Engineer: How does a nanobody hold a surface that mixes oily side chains, charged groups and exposed backbone, when burying any polar group means replacing the water around it? The target is the N-terminal SAM-like domain of a phage integrase from Halobacteria.

Target sequence: MPRELSEDPKDRLGVYKRLEEVPSRYRLNQHAAAYRDKDVWETFLEDHLFPQYSSDRYRQDTCRAGQLWKEHMADRGRHHALATPADVDQWCKSLLDRRNVRTVYNHYWVRLERFYSWLLARTDHPHVYQPFLMAAVEYDTAGRIWDAKVSSR

Starting nanobody: QVQLQESGGGLEQPGGSLRLSCATSGVKLRRKMMGWYRQAPGKQRELVATFLSPLGTDYADFVEGRFTISRDNAKNTVYLQMNGLRPEDTAVYYCHALVWDNRLSRALYYWGQGTQVTVSS

Structure prediction before any mutation:
Amino acid sequence: MPRELSEDPKDRLGVYKRLEEVPSRYRLNQHAAAYRDKDVWETFLEDHLFPQYSSDRYRQDTCRAGQLWKEHMADRGRHHALATPADVDQWCKSLLDRRNVRTVYNHYWVRLERFYSWLLARTDHPHVYQPFLMAAVEYDTAGRIWDAKVSSR
Amino acid sequence: QVQLQESGGGLEQPGGSLRLSCATSGVKLRRKMMGWYRQAPGKQRELVATFLSPLGTDYADFVEGRFTISRDNAKNTVYLQMNGLRPEDTAVYYCHALVWDNRLSRALYYWGQGTQVTVSS
Repeated sequence: MPRELSEDPKDRLGVYKRLEEVPSRYRLNQHAAAYRDKDVWETFLEDHLFPQYSSDRYRQDTCRAGQLWKEHMADRGRHHALATPADVDQWCKSLLDRRNVRTVYNHYWVRLERFYSWLLARTDHPHVYQPFLMAAVEYDTAGRIWDAKVSSR
Repeated sequence: QVQLQESGGGLEQPGGSLRLSCATSGVKLRRKMMGWYRQAPGKQRELVATFLSPLGTDYADFVEGRFTISRDNAKNTVYLQMNGLRPEDTAVYYCHALVWDNRLSRALYYWGQGTQVTVSS
């Protein structure tokens, strides 16, 4: 049984702990064509997230996080549902230019981690790994954001 | 609640066979990621075989075609057929499944308590 709130991101990861452990046939980069022009984030909001959470403030914050993520991933030439751990770490770095660690965790990391956790659980998506938790394992900046989750009061 | 319960372990001779079973409850059998890990004393827990539906199945390289993962939806059971057993297959074998948890809005991995497989040297 998994512990409900393990502090170690490795405990939240399943079969693969690092991207290089993922067989190449299961890496997300191969799905770019299938994802072209699909707003997967919007589907997540409409079909999963917003039916459970209806506050205007929450919706606004969530849409903002999603927009910044889509822009970040577009600038890197990758679909917003097909990120690598390196994409996540770079996003964390860019967000920290103008925000403190707790803000990045509470308003940005949590929302995108949930998005990828949802993709991981979907049988209609090919996801077999989680790039946010992998980034927390592998990278200093993403690890700092994860550590704010542990130390938050 | 999700429960995974392994059985079918035991003592076997080199070259022998065992079939492990994982009875499931609280989860639909056709979950996306469901399968088997093992852990030998002093070693890291490692993948043996897993369904990656819809992508198919994945086997660790050390399996070398000797093990087969399967499922029986009517019995809500996942199996690992183990043939050509070797002393290095000695380990505790764990069933695992990825399940969506609505309260946490997260995908979580569940583990059984494990079943011991011992292959005499």

Analyst: The starting design meets the target's helices and loops with all three CDRs and part of its framework. Structures and outcomes here are computed rather than measured, with each binding change reflecting how a model judges that variant's predicted interface.

Engineer: What does Y110->F do in the binder's CDR3?

Analyst: It ranks about the same. Tyrosine rests against target M1 and P2, while phenylalanine lies against R3, exchanging one N-terminal contact for another. The starting design remains the current lead.

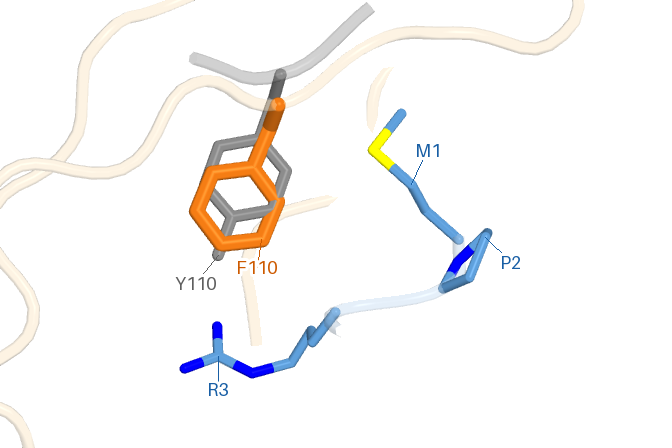
Y110->F near target M1, P2 and R3, with the old side chain gray, the new one orange and target residues blue. Here and below, any dashes link polar atoms that lie close in one sampled model; a bond that most other predictions lack is treated as absent in the text.

Engineer: And Y109->F, next door?

Analyst: Predicted affinity holds level. Either ring sits against target L13 and G14, suggesting that the hydroxyl adds little.

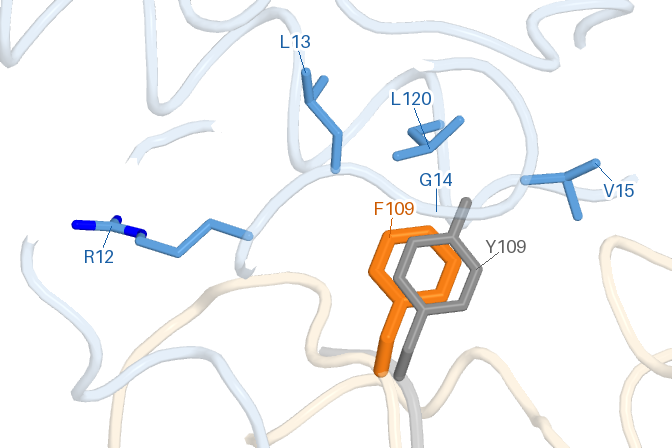
Y109->F beside target L13 and G14.

Engineer: What about S105->N, also in CDR3?

Analyst: The ranking hardly moves. Serine touches target R114, whereas asparagine hydrogen-bonds to target H48 instead, apparently an even trade.

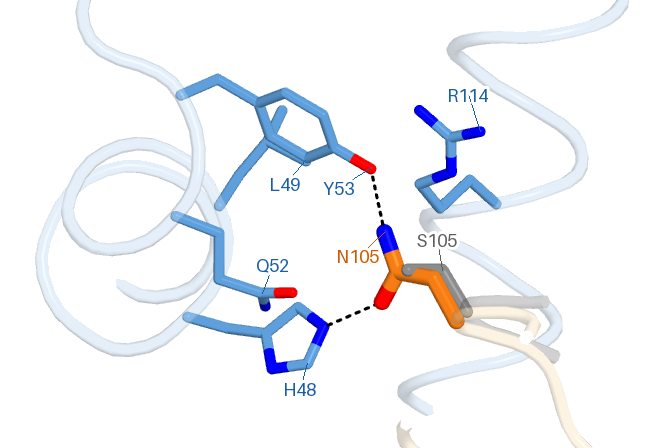
S105->N with target H48, Q52 and R114.

Engineer: How does the CDR3 pair W100->Y + A107->M fare?

Analyst: It comes out behind in the prediction. Tryptophan lies against target H48, S117, W118 and A121; the smaller tyrosine adds a hydrogen bond to H48 but loses W118. Methionine touches target S117 and L120, but alanine's backbone hydrogen bond to S117 is gone. Either substitution could be responsible.

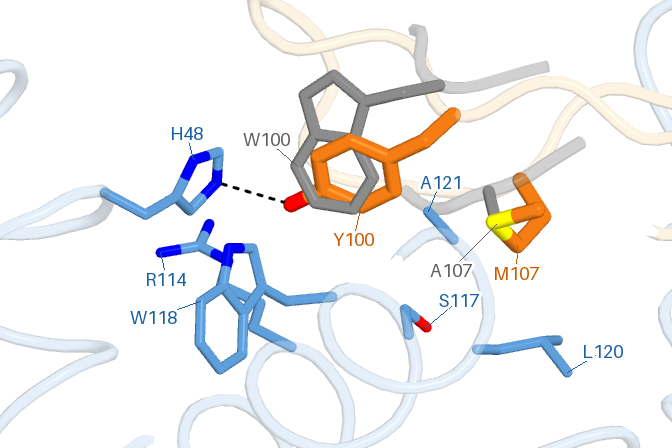
W100->Y + A107->M among target H48, S117, W118 and L120.

Engineer: What happens with K32->F + M33->G in CDR1?

Analyst: Predicted affinity falls sharply. Lysine hydrogen-bonds to the backbone of target L119, L120, R122, H125 and H127, where a helix ends and exposed carbonyls suit an ammonium group. Phenylalanine cannot donate such bonds and only grazes target T123. Glycine also gives up methionine's packing against target V15 and V128, so the two costs cannot be separated.

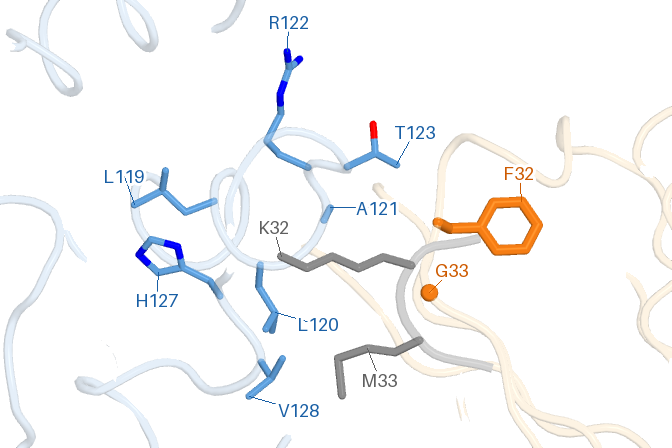
K32->F + M33->G with target L120, T123, H127 and V128.

Engineer: And L98->T in CDR3?

Analyst: That ranks worse. Leucine nestles against target L120, which the shorter, more polar threonine scarcely reaches. The hydrophobic contact probably matters.

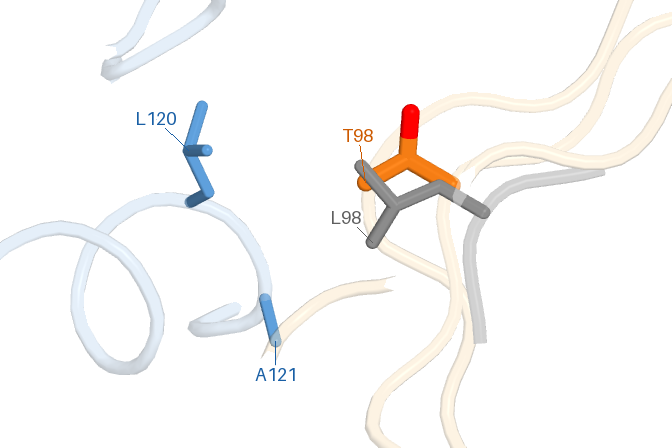
L98->T beside target L120 and A121.

Engineer: What does L98->R do there?

Analyst: It is predicted to impair binding severely. The model cannot place the binder reliably, leaving no new contacts to interpret. Plausibly, a long charged side chain fits poorly where leucine meets target L120.

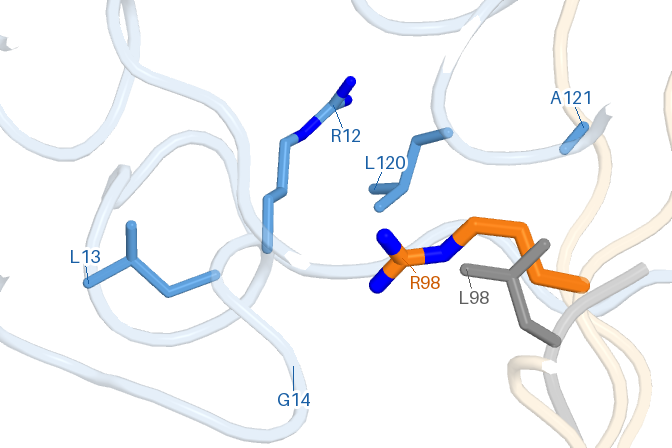
L98->R with target R12, L13, L120 and A121.

Engineer: How about S105->D?

Analyst: This comes out ahead in the prediction and becomes the current lead. Aspartate keeps serine's contact with target R114, adds a salt bridge to it, and hydrogen-bonds to target H48 and Q52. Since the similarly sized asparagine brings no gain, the negative charge is the likely advantage.

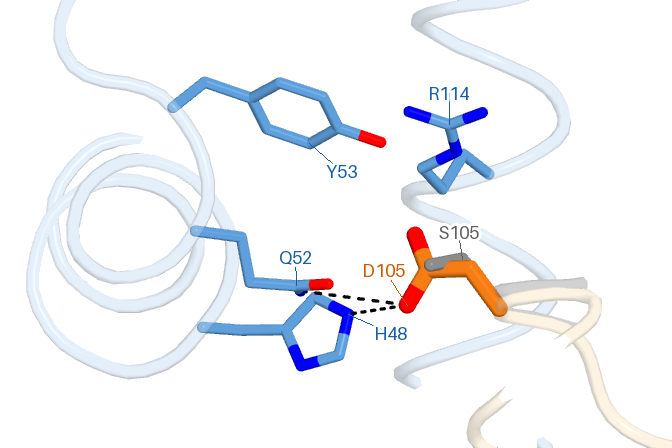
S105->D among target H48, Q52 and R114.

Engineer: On that background, what does L108->F do in CDR3?

Analyst: It ranks level with the current lead and is not kept. Leucine's contact with target L5 gives way to ring contacts with E4 and R12, with no evident net benefit.

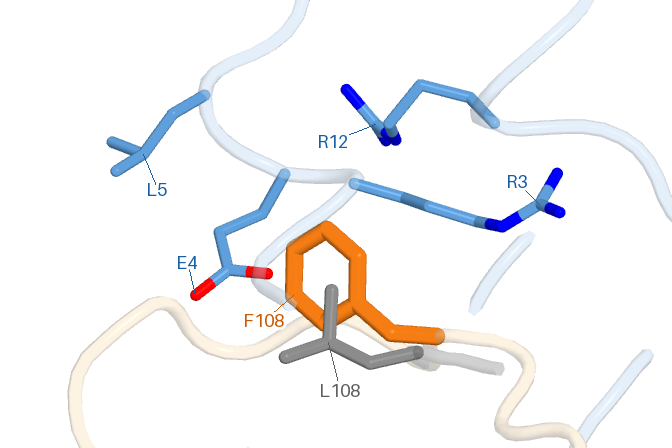
L108->F near target E4, L5 and R12.

Engineer: And M33->I + L104->Y, spanning CDR1 and CDR3?

Analyst: Predicted affinity rises, and both substitutions join the current lead. Isoleucine retains target V128 while exchanging V15 for L120. Tyrosine keeps leucine's contact with target L5, reaches P2 and hydrogen-bonds to the R3 backbone. Either the rearranged hydrophobic packing or the added N-terminal grip could help; this trial isolates neither.

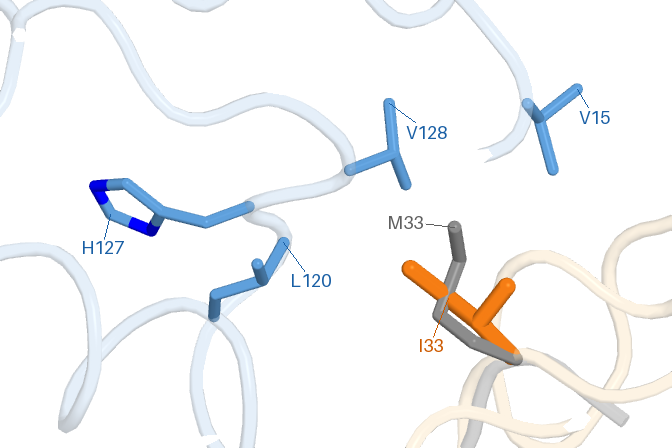
M33->I with target V15, L120 and V128.

Engineer: What follows from D58->W in CDR2?

Analyst: The design ranks worse. Aspartate hydrogen-bonds to target Y16, which tryptophan merely brushes. Binder T57 also loses its backbone hydrogen bond to target Y26, so the bulky ring may disturb its neighbour too.

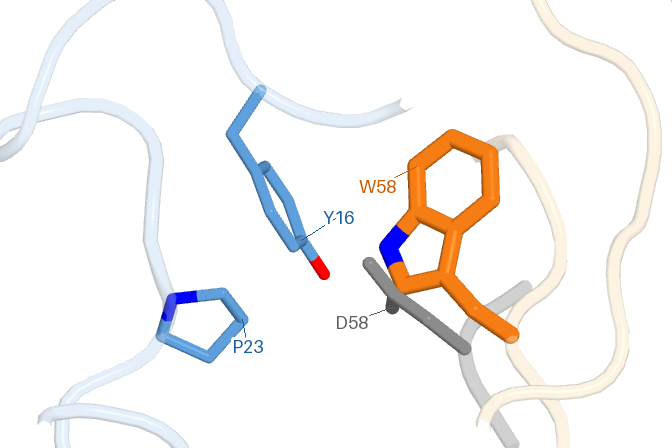
D58->W beside target Y16 and P23.

Engineer: How does R30->H in CDR1 compare?

Analyst: Predicted binding is essentially unchanged, so arginine stays. It only skims target T123, while histidine touches target A121 and hydrogen-bonds to its backbone. Binder K32 and I33 each lose some packing, which may cancel the gain.

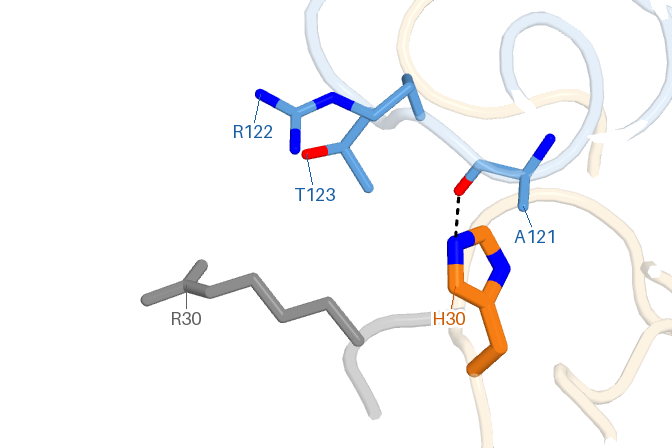
R30->H near target A121, R122 and T123.

Engineer: And L52->A in CDR2?

Analyst: Predicted affinity falls. Leucine spans target Y16, Y26 and V128, but alanine reaches only V128. The two aromatic rings seem to need a larger hydrophobic partner.

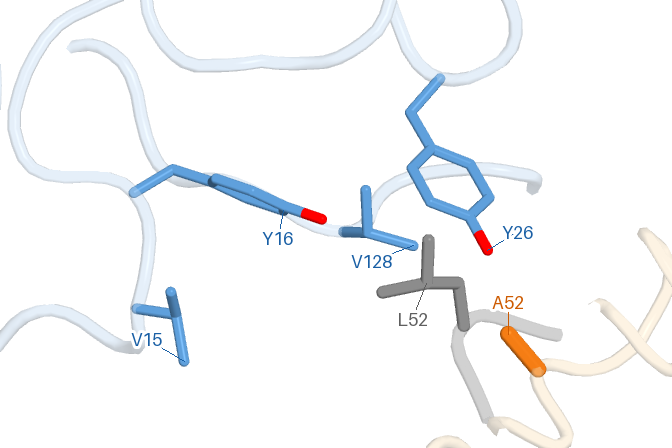
L52->A among target Y16, Y26 and V128.

Engineer: What about I33->V + R103->P, in CDR1 and CDR3?

Analyst: The pair comes out far behind in the prediction. Valine loses isoleucine's packing against target L120 and V128 and hardly reaches V15. Proline drops arginine's contact with target P2 and may distort CDR3 by restricting its backbone. The damage could come from either or both.

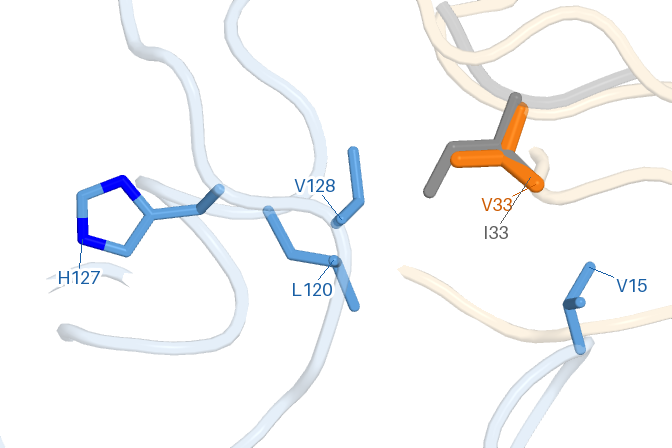
I33->V with target V15, L120 and V128.

Engineer: What does Y109->T do in CDR3?

Analyst: It ranks about the same and is not carried forward. The ring's contacts with target L13 and G14 disappear, while threonine's backbone hydrogen-bonds to target R3. Together with the phenylalanine trial, this suggests a tolerant position.

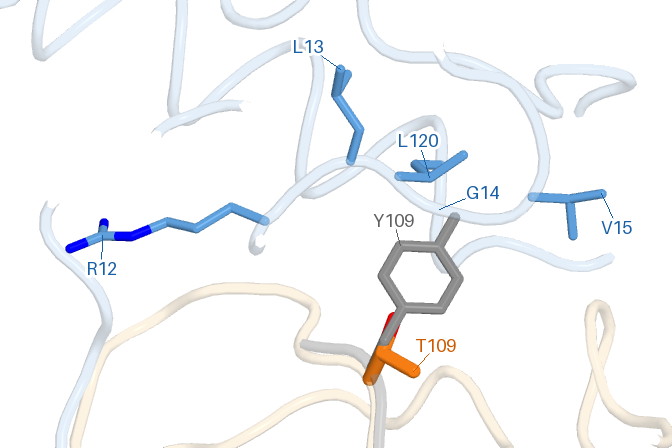
Y109->T beside target R12, L13 and G14.

Engineer: How does L29->D in CDR1 fare?

Analyst: It is predicted to improve binding and enters the current lead. Neither residue makes a lasting contact with the target, so direct contacts do not explain the gain. Aspartate might suit an exposed position or shift the loop, but that is conjecture.

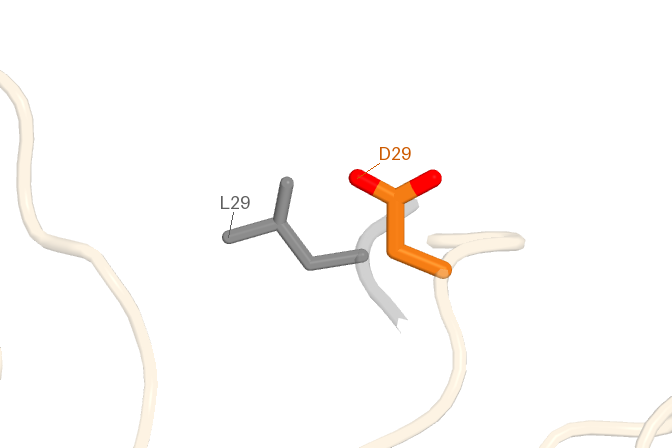
L29->D, with no target residue close enough to be drawn.

Engineer: And L108->F on this background?

Analyst: Again the prediction stays level, and leucine is retained. Phenylalanine trades target L5 for E4 and R12. Binder R103 gains a salt bridge to target E4, but binder D101 also approaches that acid, perhaps offsetting it.

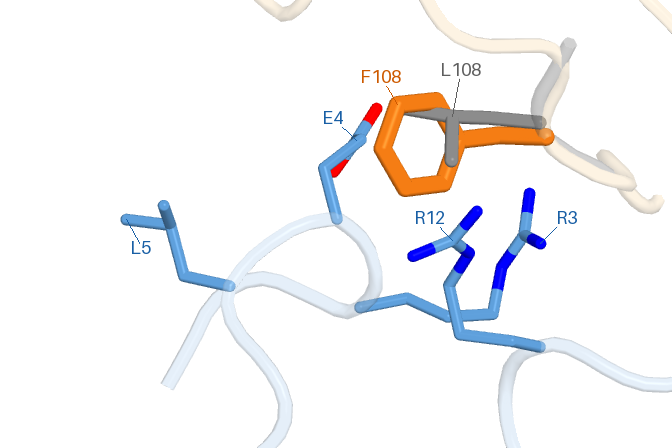
L108->F with target E4, L5 and R12.

Engineer: Which design is best overall?

Analyst: The one carrying L29->D + M33->I + L104->Y + S105->D. It ranks far better than the start, and its interface is predicted with confidence.

Final sequence: QVQLQESGGGLEQPGGSLRLSCATSGVKDRRKIMGWYRQAPGKQRELVATFLSPLGTDYADFVEGRFTISRDNAKNTVYLQMNGLRPEDTAVYYCHALVWDNRYDRALYYWGQGTQVTVSS

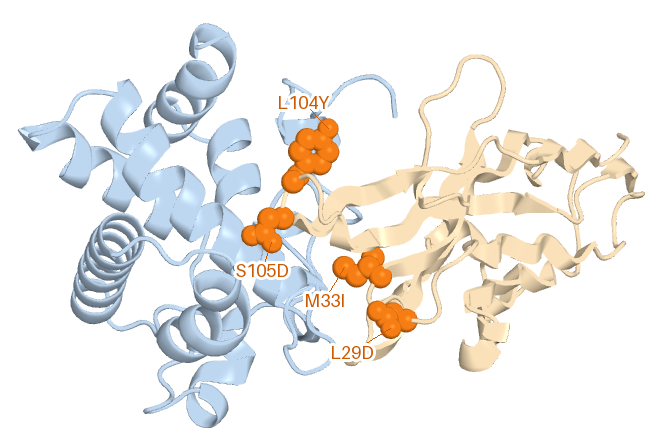
The whole final complex, with the target pale blue, the binder pale orange and side chains that differ from the start as orange spheres.

Engineer: What does this target want from a binder?

Analyst: The predictions favor polar groups with specific partners: binder K32 at the backbone around target L119 to H127, D105 beside target R114, H48 and Q52, and D58 at target Y16. They also favor hydrophobic side chains with enough reach: binder L98 on target L120, L52 across target Y16, Y26 and V128, I33 on target V128, and W100 against target W118. Binder Y104 near the target's N-terminus and D29 away from the interface complete the preferred design. The evidence for binder positions 32, 33, 100 and 104 comes only from paired substitutions.

Binder positions 30, 108, 109 and 110 tolerate the replacements tried. The predictions argue against shrinking position 52, placing a polar or charged residue at 98, or putting a bulky ring at 58. They also disfavor pairs of substitutions that strip away the backbone hydrogen bonds and hydrophobic packing around the target's S117 to V128 stretch.